Notebook on an antibody Fv against a RelE/ParE family toxin

The target is a type II toxin-antitoxin system toxin of the RelE/ParE family from Levilactobacillus parabrevis, and the sequence used may be one domain of it. In such systems, a partner antitoxin normally holds the toxin in check. The binder is an antibody Fv made of a heavy variable chain (HC) and a light variable chain (LC). All structures and binding results described here were computed by models; none was measured in a laboratory.

Target sequence: MEFQYYDWEEFKRFLNSLPNKDATELTELIFKIQKVGFSFSAKQQWIKKLSQNLYEIRSRRANNIQRVVYFHVENHIFVISHGFTKKTNKIPLHEINKAKRRKVIYLTRKDLHND

Starting binder sequence: VH: EVQLVQSGAEVKKPGASVKVSCKASGYTLTNYPIYWVRQAPGQGLEWIGEIYPHDGTTNFNEKFKSRATLTVDTSTSTAYLELSSLRSEDTAVYYCARFSFFAYWGQGTLVTVSS VL: DIQMTQSPSSLSASVGDRVTITCKASQNVKIFFAWFQQKPGKAPKGLIRSIKFLQSGVPSRFSGSGSGTDFTLTISSLQPEDFATYYCQQDLLTPVTFGQGTKVEIK

Folding the sequences together gives this model.
Amino acid sequence: MEFQYYDWEEFKRFLNSLPNKDATELTELIFKIQKVGFSFSAKQQWIKKLSQNLYEIRSRRANNIQRVVYFHVENHIFVISHGFTKKTNKIPLHEINKAKRRKVIYLTRKDLHND
Amino acid sequence: EVQLVQSGAEVKKPGASVKVSCKASGYTLTNYPIYWVRQAPGQGLEWIGEIYPHDGTTNFNEKFKSRATLTVDTSTSTAYLELSSLRSEDTAVYYCARFSFFAYWGQGTLVTVSS
Amino acid sequence: DIQMTQSPSSLSASVGDRVTITCKASQNVKIFFAWFQQKPGKAPKGLIRSIKFLQSGVPSRFSGSGSGTDFTLTISSLQPEDFATYYCQQDLLTPVTFGQGTKVEIK
Repeated sequence: MEFQYYDWEEFKRFLNSLPNKDATELTELIFKIQKVGFSFSAKQQWIKKLSQNLYEIRSRRANNIQRVVYFHVENHIFVISHGFTKKTNKIPLHEINKAKRRKVIYLTRKDLHND
Repeated sequence: EVQLVQSGAEVKKPGASVKVSCKASGYTLTNYPIYWVRQAPGQGLEWIGEIYPHDGTTNFNEKFKSRATLTVDTSTSTAYLELSSLRSEDTAVYYCARFSFFAYWGQGTLVTVSS
Repeated sequence: DIQMTQSPSSLSASVGDRVTITCKASQNVKIFFAWFQQKPGKAPKGLIRSIKFLQSGVPSRFSGSGSGTDFTLTISSLQPEDFATYYCQQDLLTPVTFGQGTKVEIK
């Protein structure tokens, strides 16, 4: 797996908003998922399917409230939509909708570029 | 594979301008800022500025702000640095770079400013 | 602006030596800290991002550590291809700043 970013500066700002320990742990998890791939990461419960071609990265640690949402593009390439801090037991609908919108925009631009 | 390929070396006279190109491949240009860095002979690395190809937003080192222009042509995936009112102390290798969790550098463009 | 100060400015070492280079930031740079390697006539090469994460293709003899303002690059067993100049960098705040460099030379 290779993660690319829909908006790297936005993701950098998200990481900057976290305590250093939390940003480091999330960064470690992203790199682990890239190295070991989808199947092993799913078995470790580091990733979860949210809907059609939409996934979250999550830690199994008790107080980890950070979430990252991504989608598949082609081959081994995946795009991180964004990260956020989970304030309740459920992912807020607006975070899911943001990721869905970014997925549509990204994949539509890619299709037009290929034509 | 991410690649940044720069235009060839240039020789300029004091007071002239130079425009260095940086063609990006292997990723979606609009998702990451492009950094420009220079290195005078025998000296360290000096950040010139950055451009966000998505919206053309720029940030500059104050030293270069009045003389540097950063642009992007998204149709050709090419970023440009233009530096005006050249002086002999502007003699340097000029690099473009893309930074995220990984750093990618162009091969460098030598600009020589001499009488 | 955030000043990045490397120590030492240069060092001489033999193949097989353990080498350490330090970098001090004038203020907390959080995780937005990196190390680069540069050989004469070549572009800089990324070694480490986010304090301790090796860029792909970087040998495991390189490691990074530190936090906040104080950072260390370690080469556990120096190899002939490691004789180069090393730079630290912060990109938390603009202007993006680099250390002055540390030249690692043959003893």

Residues are numbered sequentially along each chain, not by an antibody numbering scheme. In the starting model, the Fv sat on a helical face of the target with a neighbouring strand and loop, around target residues Y5, W8, K12, L15, N16, T27, E28 and F31. HC F101 reached into the apolar part of this surface, against target Y5, W8, F11, L15, T27 and F31. LC F32 lay on target K12, L15 and N16, and LC F53 on target T27, E28 and F31. Polar contacts surrounded them: HC Y52 with target E9, LC K30 with target N16, and LC K52 with target E28. Each round below tested mutations on the parent sequence, meaning the best design up to that point.

The first round paired HC F99L with LC I31T. The double mutant was predicted to bind much more weakly, so the parent sequence was kept. In the parent, the backbone of HC F99 hydrogen-bonded to target W8, while LC I31 lay loosely near target L15, N20, A23, T24 and T27. The model could not place the mutant reliably, so its new contacts are unknown. Threonine is more polar than isoleucine and may have suited the apolar part of that patch less well, but the two changes were not separated.

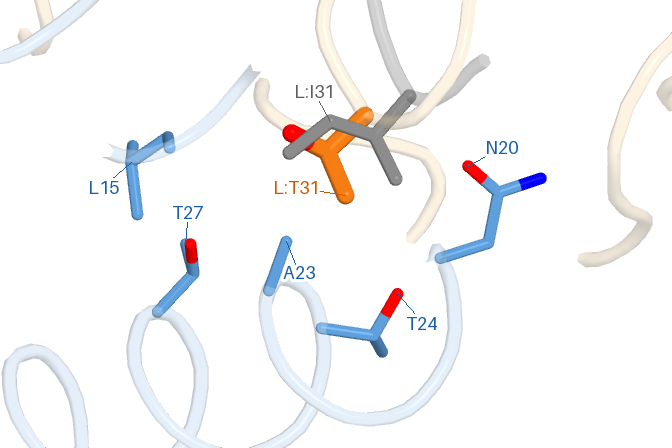
Close-up of LC I31T near target L15, N20, A23, T24 and T27, with the old side chain in gray, the new one in orange and the target's residues in blue. Throughout, dashed lines are the polar contacts of just the one model drawn; the text follows the consensus of the predictions, so the two can differ.

HC Y32L and LC F32D came next. Here the modelled interaction became much weaker, and the parent sequence stayed in place. HC Y32 had used its side chain to hydrogen-bond to the backbone of target Y5 while resting on target Y5 and W8; leucine cannot form that bond. LC F32 had covered target K12, L15 and N16. Aspartate is small and charged, so it probably gave up much of the apolar contact with L15, although no dependable mutant pose was available to check this.

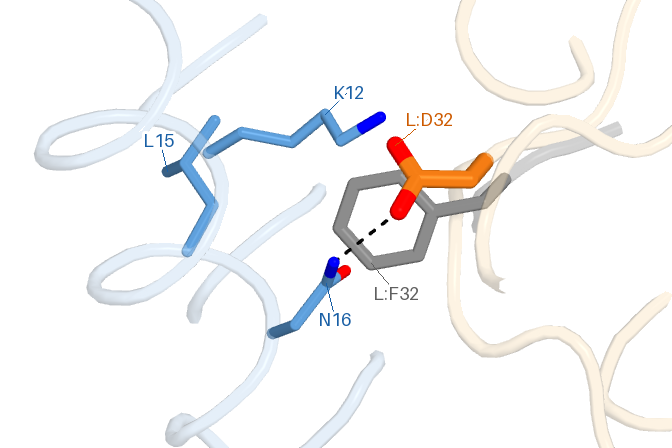
Close-up of LC F32D beside target K12, L15 and N16.

The next round changed two positions in the second light-chain loop, LC S50G/F53S. The pair was predicted to bind more weakly, a plain loss but not a large one, and the parent sequence was retained. LC S50 had only grazed target T27, and G50 made no lasting contact. LC F53 had covered target T27, E28 and F31, whereas S53 kept only F31. HC F102 gained contact with target F31, which did not make up the difference. The likely cost was the apolar surface lost with the phenylalanine ring.

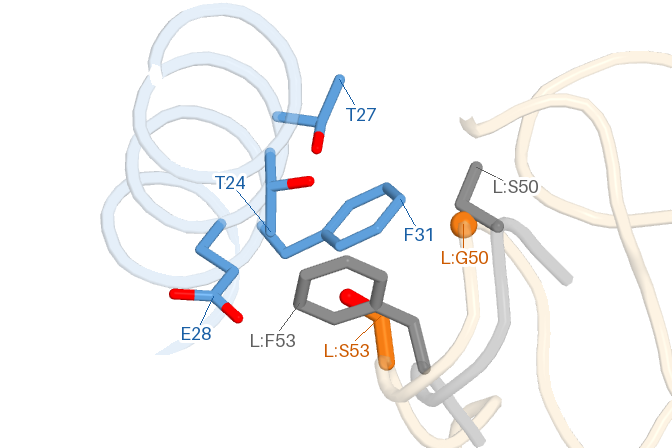
Close-up of LC F53S and S50G near target T24, T27, E28 and F31.

Two neighbours in the first light-chain loop were then altered together, LC K30H/F32Y. The predicted binding was far weaker, and the parent sequence did not change. LC K30 had hydrogen-bonded through its side chain to both the backbone and the side chain of target N16, and had rested on target N20. Histidine is shorter than lysine and may not have reached as well. Tyrosine keeps an aromatic ring at position 32 but adds a hydroxyl. The model settled on no clear placement, so the loss cannot be assigned to either mutation.

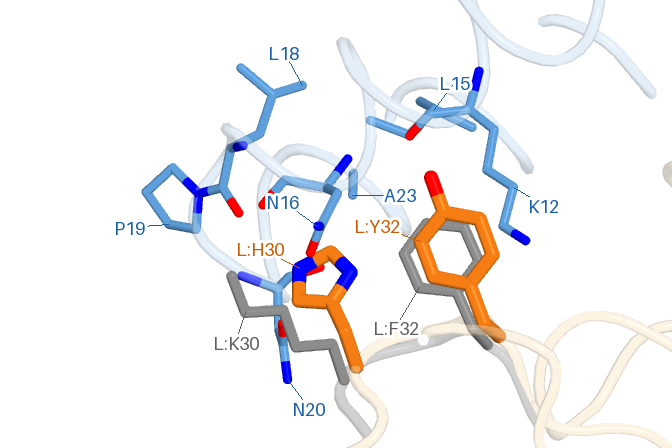
Close-up of LC K30H and F32Y, laid onto the earlier design's pose, with target K12, L15, N16, L18, P19, N20 and A23.

HC S100Y was tested with LC K30S. The modelled interaction was again much weaker, and the parent sequence carried on. HC S100 was a small residue resting against target W8, so a bulky tyrosine may have been hard to fit there. Serine at LC position 30 was too short to replace the reach of lysine toward target N16 and N20. Without a trustworthy pose, the shares of the two changes remain unknown.

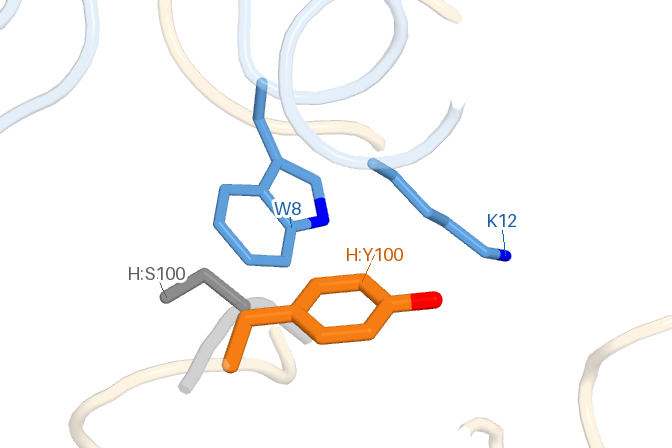
Close-up of HC S100Y, laid onto the earlier design's pose, near target W8 and K12.

HC F99I and LC K30T followed. This pair was predicted to bind far more weakly, leaving the parent sequence as it was. HC F99 had contributed its backbone hydrogen bond to target W8, a bond that isoleucine could in principle also make. Threonine lacks the length and positive charge of LC K30, which may have cost contact with target N16 and N20. The mutant's position was too uncertain to show which change mattered.

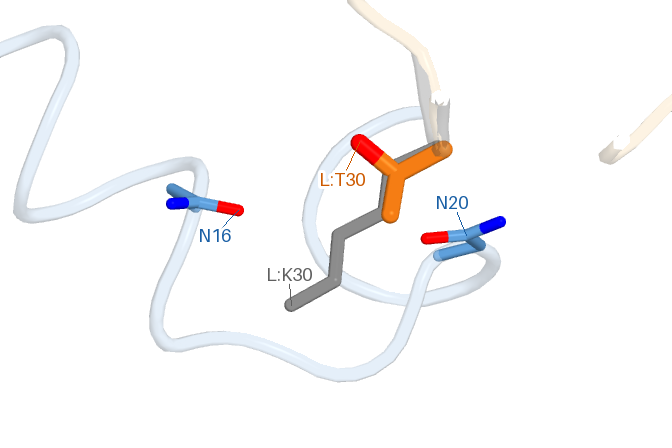
Close-up of LC K30T, laid onto the earlier design's pose, beside target N16 and N20.

The following round combined HC S100Q with LC K30P. A large drop in predicted binding resulted, and the parent sequence was kept. Glutamine is much bigger than the serine that had rested on target W8. Proline has no side-chain group able to replace the lysine's hydrogen bonds to target N16. Either change could have contributed, and no reliable pose was produced to tell them apart.

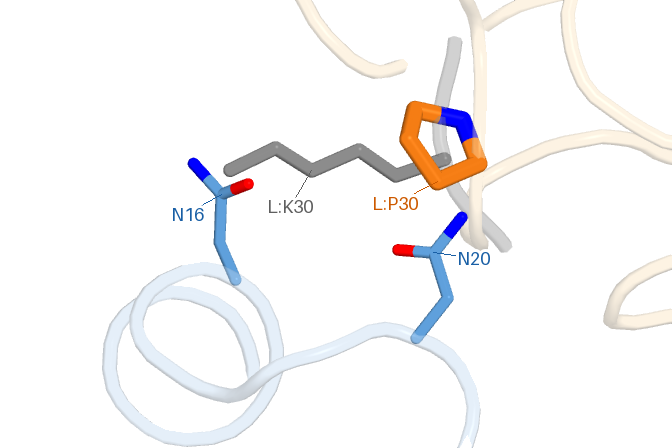
Close-up of LC K30P, laid onto the earlier design's pose, beside target N16 and N20.

LC I31F/D91R changed two light-chain loops at once. The double mutant was expected to bind much more weakly, so the parent sequence stood. LC I31 had made only light contact with target L15, N20, A23, T24 and T27, and phenylalanine may have been too large for the space. LC D91 had hydrogen-bonded to target K12 through its backbone; arginine at that position would put a positive charge near the positively charged K12. The model gave no firm placement from which to weigh these possibilities.

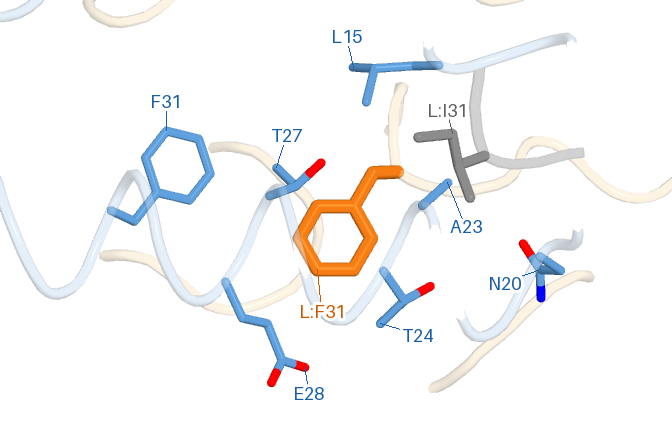
Close-up of LC I31F near target L15, N20, A23, T24, T27, E28 and F31.

On the heavy chain, HC Y52N was paired with HC F101R. Predicted binding fell by a large margin, and the parent sequence remained. HC Y52 had rested on target E9 and hydrogen-bonded to it, and asparagine is much smaller. HC F101 had filled the apolar area formed by target Y5, W8, F11, L15, T27 and F31. Burying arginine's charge there was probably unfavourable, though the pose was unresolved and both positions had changed.

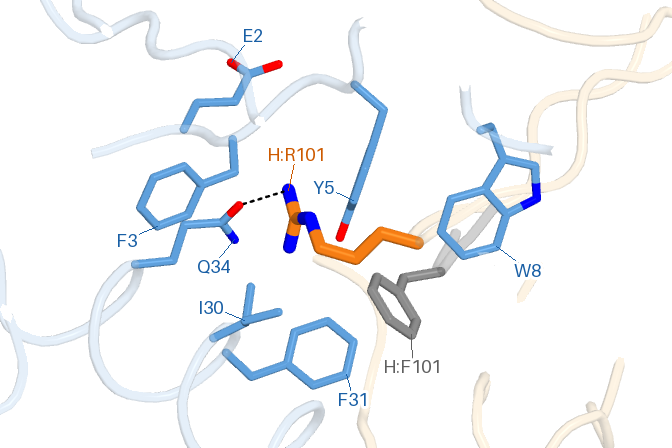
Close-up of HC F101R near target E2, F3, Y5, W8, I30, F31 and Q34.

LC F32Y returned, this time with LC S50A. The modelled interaction was much weaker, and the parent sequence was unchanged. LC S50 had barely met target T27, so it had little visible contact to lose. LC F32 had covered target K12, L15 and N16, and tyrosine's added hydroxyl may have been awkward against this surface. That remains a guess, because the mutant could not be placed with confidence.

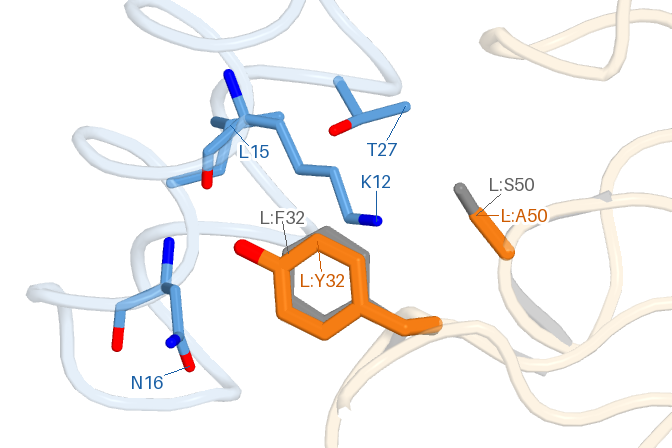
Close-up of LC F32Y and S50A, laid onto the earlier design's pose, with target K12, L15, N16 and T27.

HC F101Y was combined with LC K30V. This version was predicted to bind far more weakly, so the parent sequence was carried forward. HC F101 had been surrounded by target Y5, W8, F11, L15, T27 and F31, where an extra hydroxyl may have been poorly accommodated. Valine at LC position 30 could not form the lysine side chain's hydrogen bonds to target N16. The separate effects were not resolved, and neither was the pose.

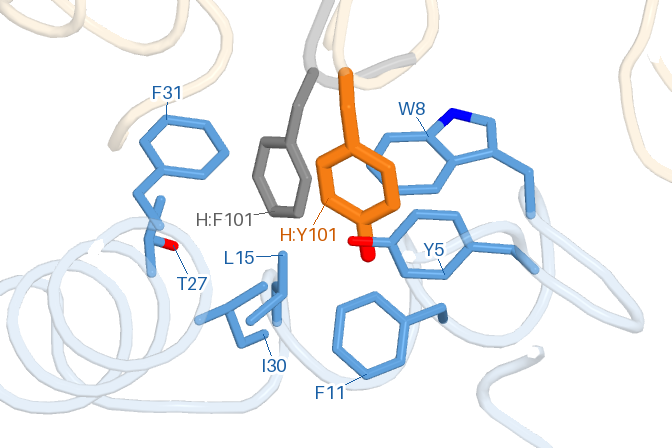
Close-up of HC F101Y, laid onto the earlier design's pose, near target Y5, W8, F11, L15, T27, I30 and F31.

HC F99H and LC F32W were introduced together. The pair was predicted to bind more tightly and became the new parent sequence. LC W32 kept the contacts with target K12, L15 and N16, added target W8, and hydrogen-bonded to N16. HC H99 only skimmed target W8, without the earlier backbone hydrogen bond. HC P33 gained contact with target W8 and LC I31 with target T24, while HC Y52 lost its bond to target E9 and LC K30 lost both of its bonds to target N16. Tryptophan's larger aromatic surface plausibly helped, but the round did not isolate it from HC F99H.

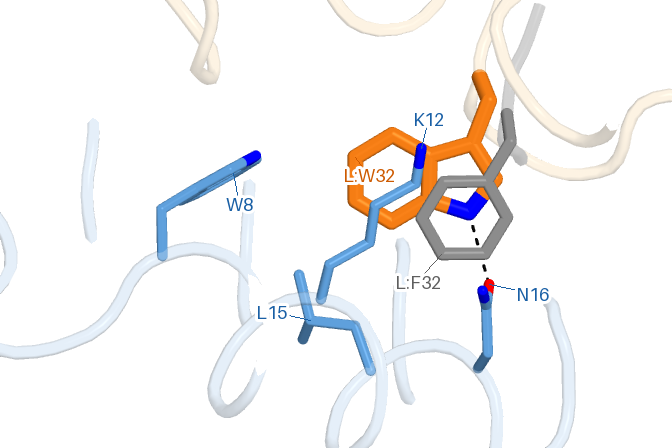
Close-up of LC F32W near target W8, K12, L15 and N16.

HC Y32D/H54Y was built on that sequence. The modelled interaction grew stronger again, and this version became the parent sequence. HC D32 kept contact with target W8 but lost the contacts that Y32 had made with target Y5. Neither H54 nor Y54 had a lasting target contact. Elsewhere, HC T30 met target Q4, HC Y52 regained its hydrogen bond to target E9, and HC H99 rested more fully on target W8. Against this, HC T28 lost its bond to target Y106, and HC N31 lost its bond to the backbone of Y5 and its contact with Y6. With gains and losses mixed, the contacts do not clearly explain the improvement or show which mutation produced it.

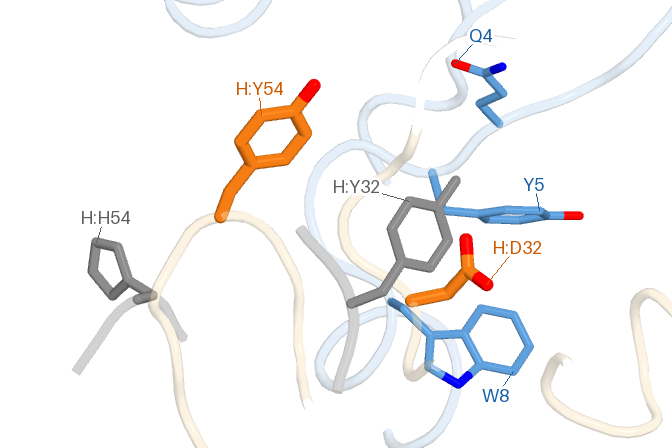
Close-up of HC Y32D and H54Y near target Q4, Y5 and W8.

HC H99M was next joined by LC R49N. The result was predicted to bind more weakly, by a plain margin, and the parent sequence was kept. HC M99 barely met target W8, whereas H99 had rested on it. LC N49 still touched target F31, as R49 had. The heavy chain gained contacts with target K110, Y106 and Y5 through T28, T30 and S100, but D32 left target W8, Y52 lost its bond to E9, and F102 left Y5. Loss of the histidine's aromatic contact with target W8 may have contributed.

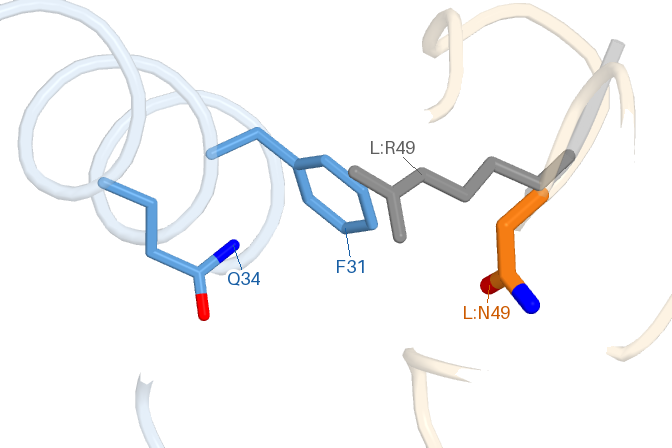
Close-up of LC R49N near target F31 and Q34.

LC I31Q/F53R followed. Predicted binding became much weaker, so the parent sequence was not replaced. LC I31 had rested on target A23, while Q31 only brushed L15 and A23. LC R53 formed a salt bridge with target E28 but lost F53's contacts with target T24, T27 and F31. The whole binder also shifted, and HC D32 and F102 lost contact with target W8, F102 leaving Y5 as well. The new charge pair apparently did not repay the lost apolar contact.

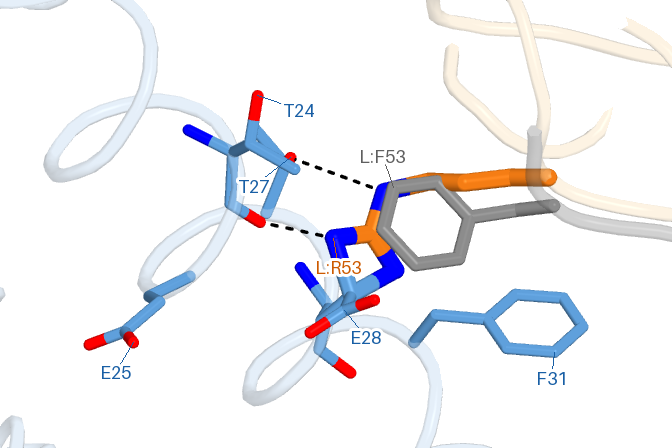
Close-up of LC F53R near target T24, E25, T27, E28 and F31.

HC N31D and Y52Q were tried together. The modelled interaction weakened plainly, and the parent sequence stayed. HC D31 rested on target Y5 and Y6, where N31 had made only slight contact. HC Q52, however, barely reached target E9, losing the hydrogen bond and close contact of Y52. HC Y54 gained a hydrogen bond to target R109, but HC E50 now lay near E9. Those two negative charges would be expected to repel, which may have added to the loss.

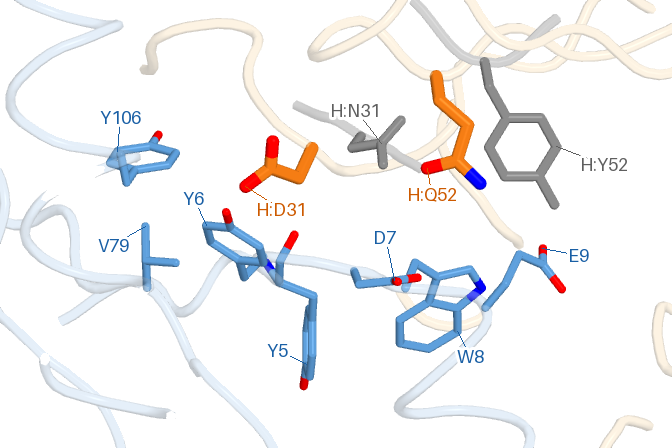
Close-up of HC N31D and Y52Q near target Y5, Y6, D7, W8, E9, V79 and Y106.

Another round combined HC N31Y with HC P33L. The pair was predicted to bind far more weakly, and the parent sequence was left unchanged. HC Y31 rested on target Y5, Y6 and Y106, and L33 stayed on target W8 as P33 had, so the local contacts alone did not predict a large loss. The binder had moved, however. HC G26, Y27 and T28 found new contacts with target H76, E2 and Q4, while T30 lost Q4 and both D32 and F102 lost W8. The bulkier side chains may have forced this shift.

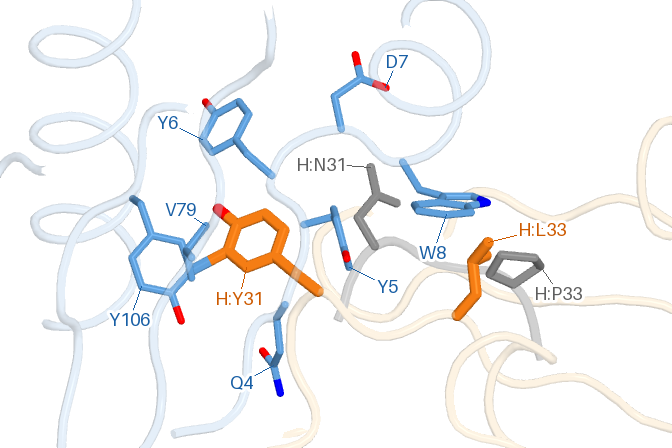
Close-up of HC N31Y and P33L near target Q4, Y5, Y6, D7, W8, V79 and Y106.

The best design overall was the parent sequence established by HC Y32D/H54Y, which also carried HC F99H and LC F32W. It was predicted to bind far more tightly than the starting design, with a confidently modelled interface.

Best binder sequence: VH: EVQLVQSGAEVKKPGASVKVSCKASGYTLTNDPIYWVRQAPGQGLEWIGEIYPYDGTTNFNEKFKSRATLTVDTSTSTAYLELSSLRSEDTAVYYCARHSFFAYWGQGTLVTVSS VL: DIQMTQSPSSLSASVGDRVTITCKASQNVKIWFAWFQQKPGKAPKGLIRSIKFLQSGVPSRFSGSGSGTDFTLTISSLQPEDFATYYCQQDLLTPVTFGQGTKVEIK

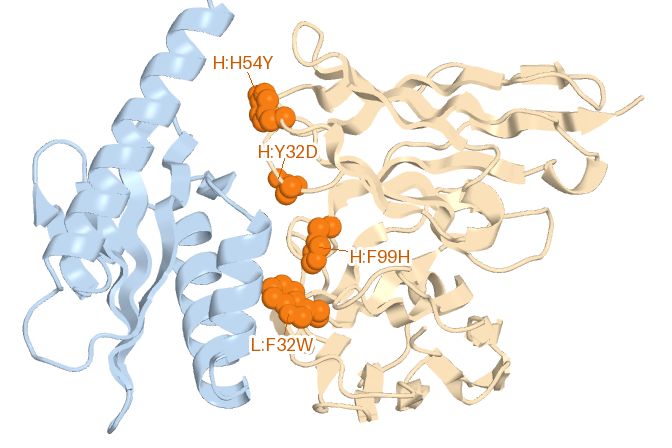
The whole complex of the best design, with the target in pale blue, the binder in pale orange, and the side chains that differ from the start shown as orange spheres.

Taken together, the predictions favor a binder that covers the apolar and aromatic surface around target Y5, W8, L15, T27 and F31, with polar contacts at its edges. HC F101 sat at the centre of that surface, and the models favored keeping phenylalanine there; arginine and tyrosine both accompanied large losses, though always with a second mutation. LC position 32 appeared to want a broad aromatic side chain. Tryptophan was in the improved pair, while aspartate and tyrosine appeared only in weaker ones. LC F53 also looked worth keeping, since serine and arginine each gave up apolar contact, and a salt bridge to target E28 did not rescue the arginine version.

At the edges, HC Y52 suited target E9 through contact and a hydrogen bond, and both smaller or non-aromatic replacements came with losses. HC 99 was best as histidine among the residues tried, resting on target W8. Small residues at HC S100 and P33, and a medium-sized apolar one at LC I31, also seemed preferable to the bulkier or more polar alternatives, with the same doubt about paired changes. LC K30 is less clear: every replacement accompanied a large loss, yet the best design kept the lysine without its original hydrogen bonds to target N16. Aspartate at HC 32 and tyrosine at HC 54 belonged to the best design, but their separate value is unknown. The main things to avoid are charge placed in the apolar centre, lost aromatic surface, and bulk that might shift the binder away from target W8.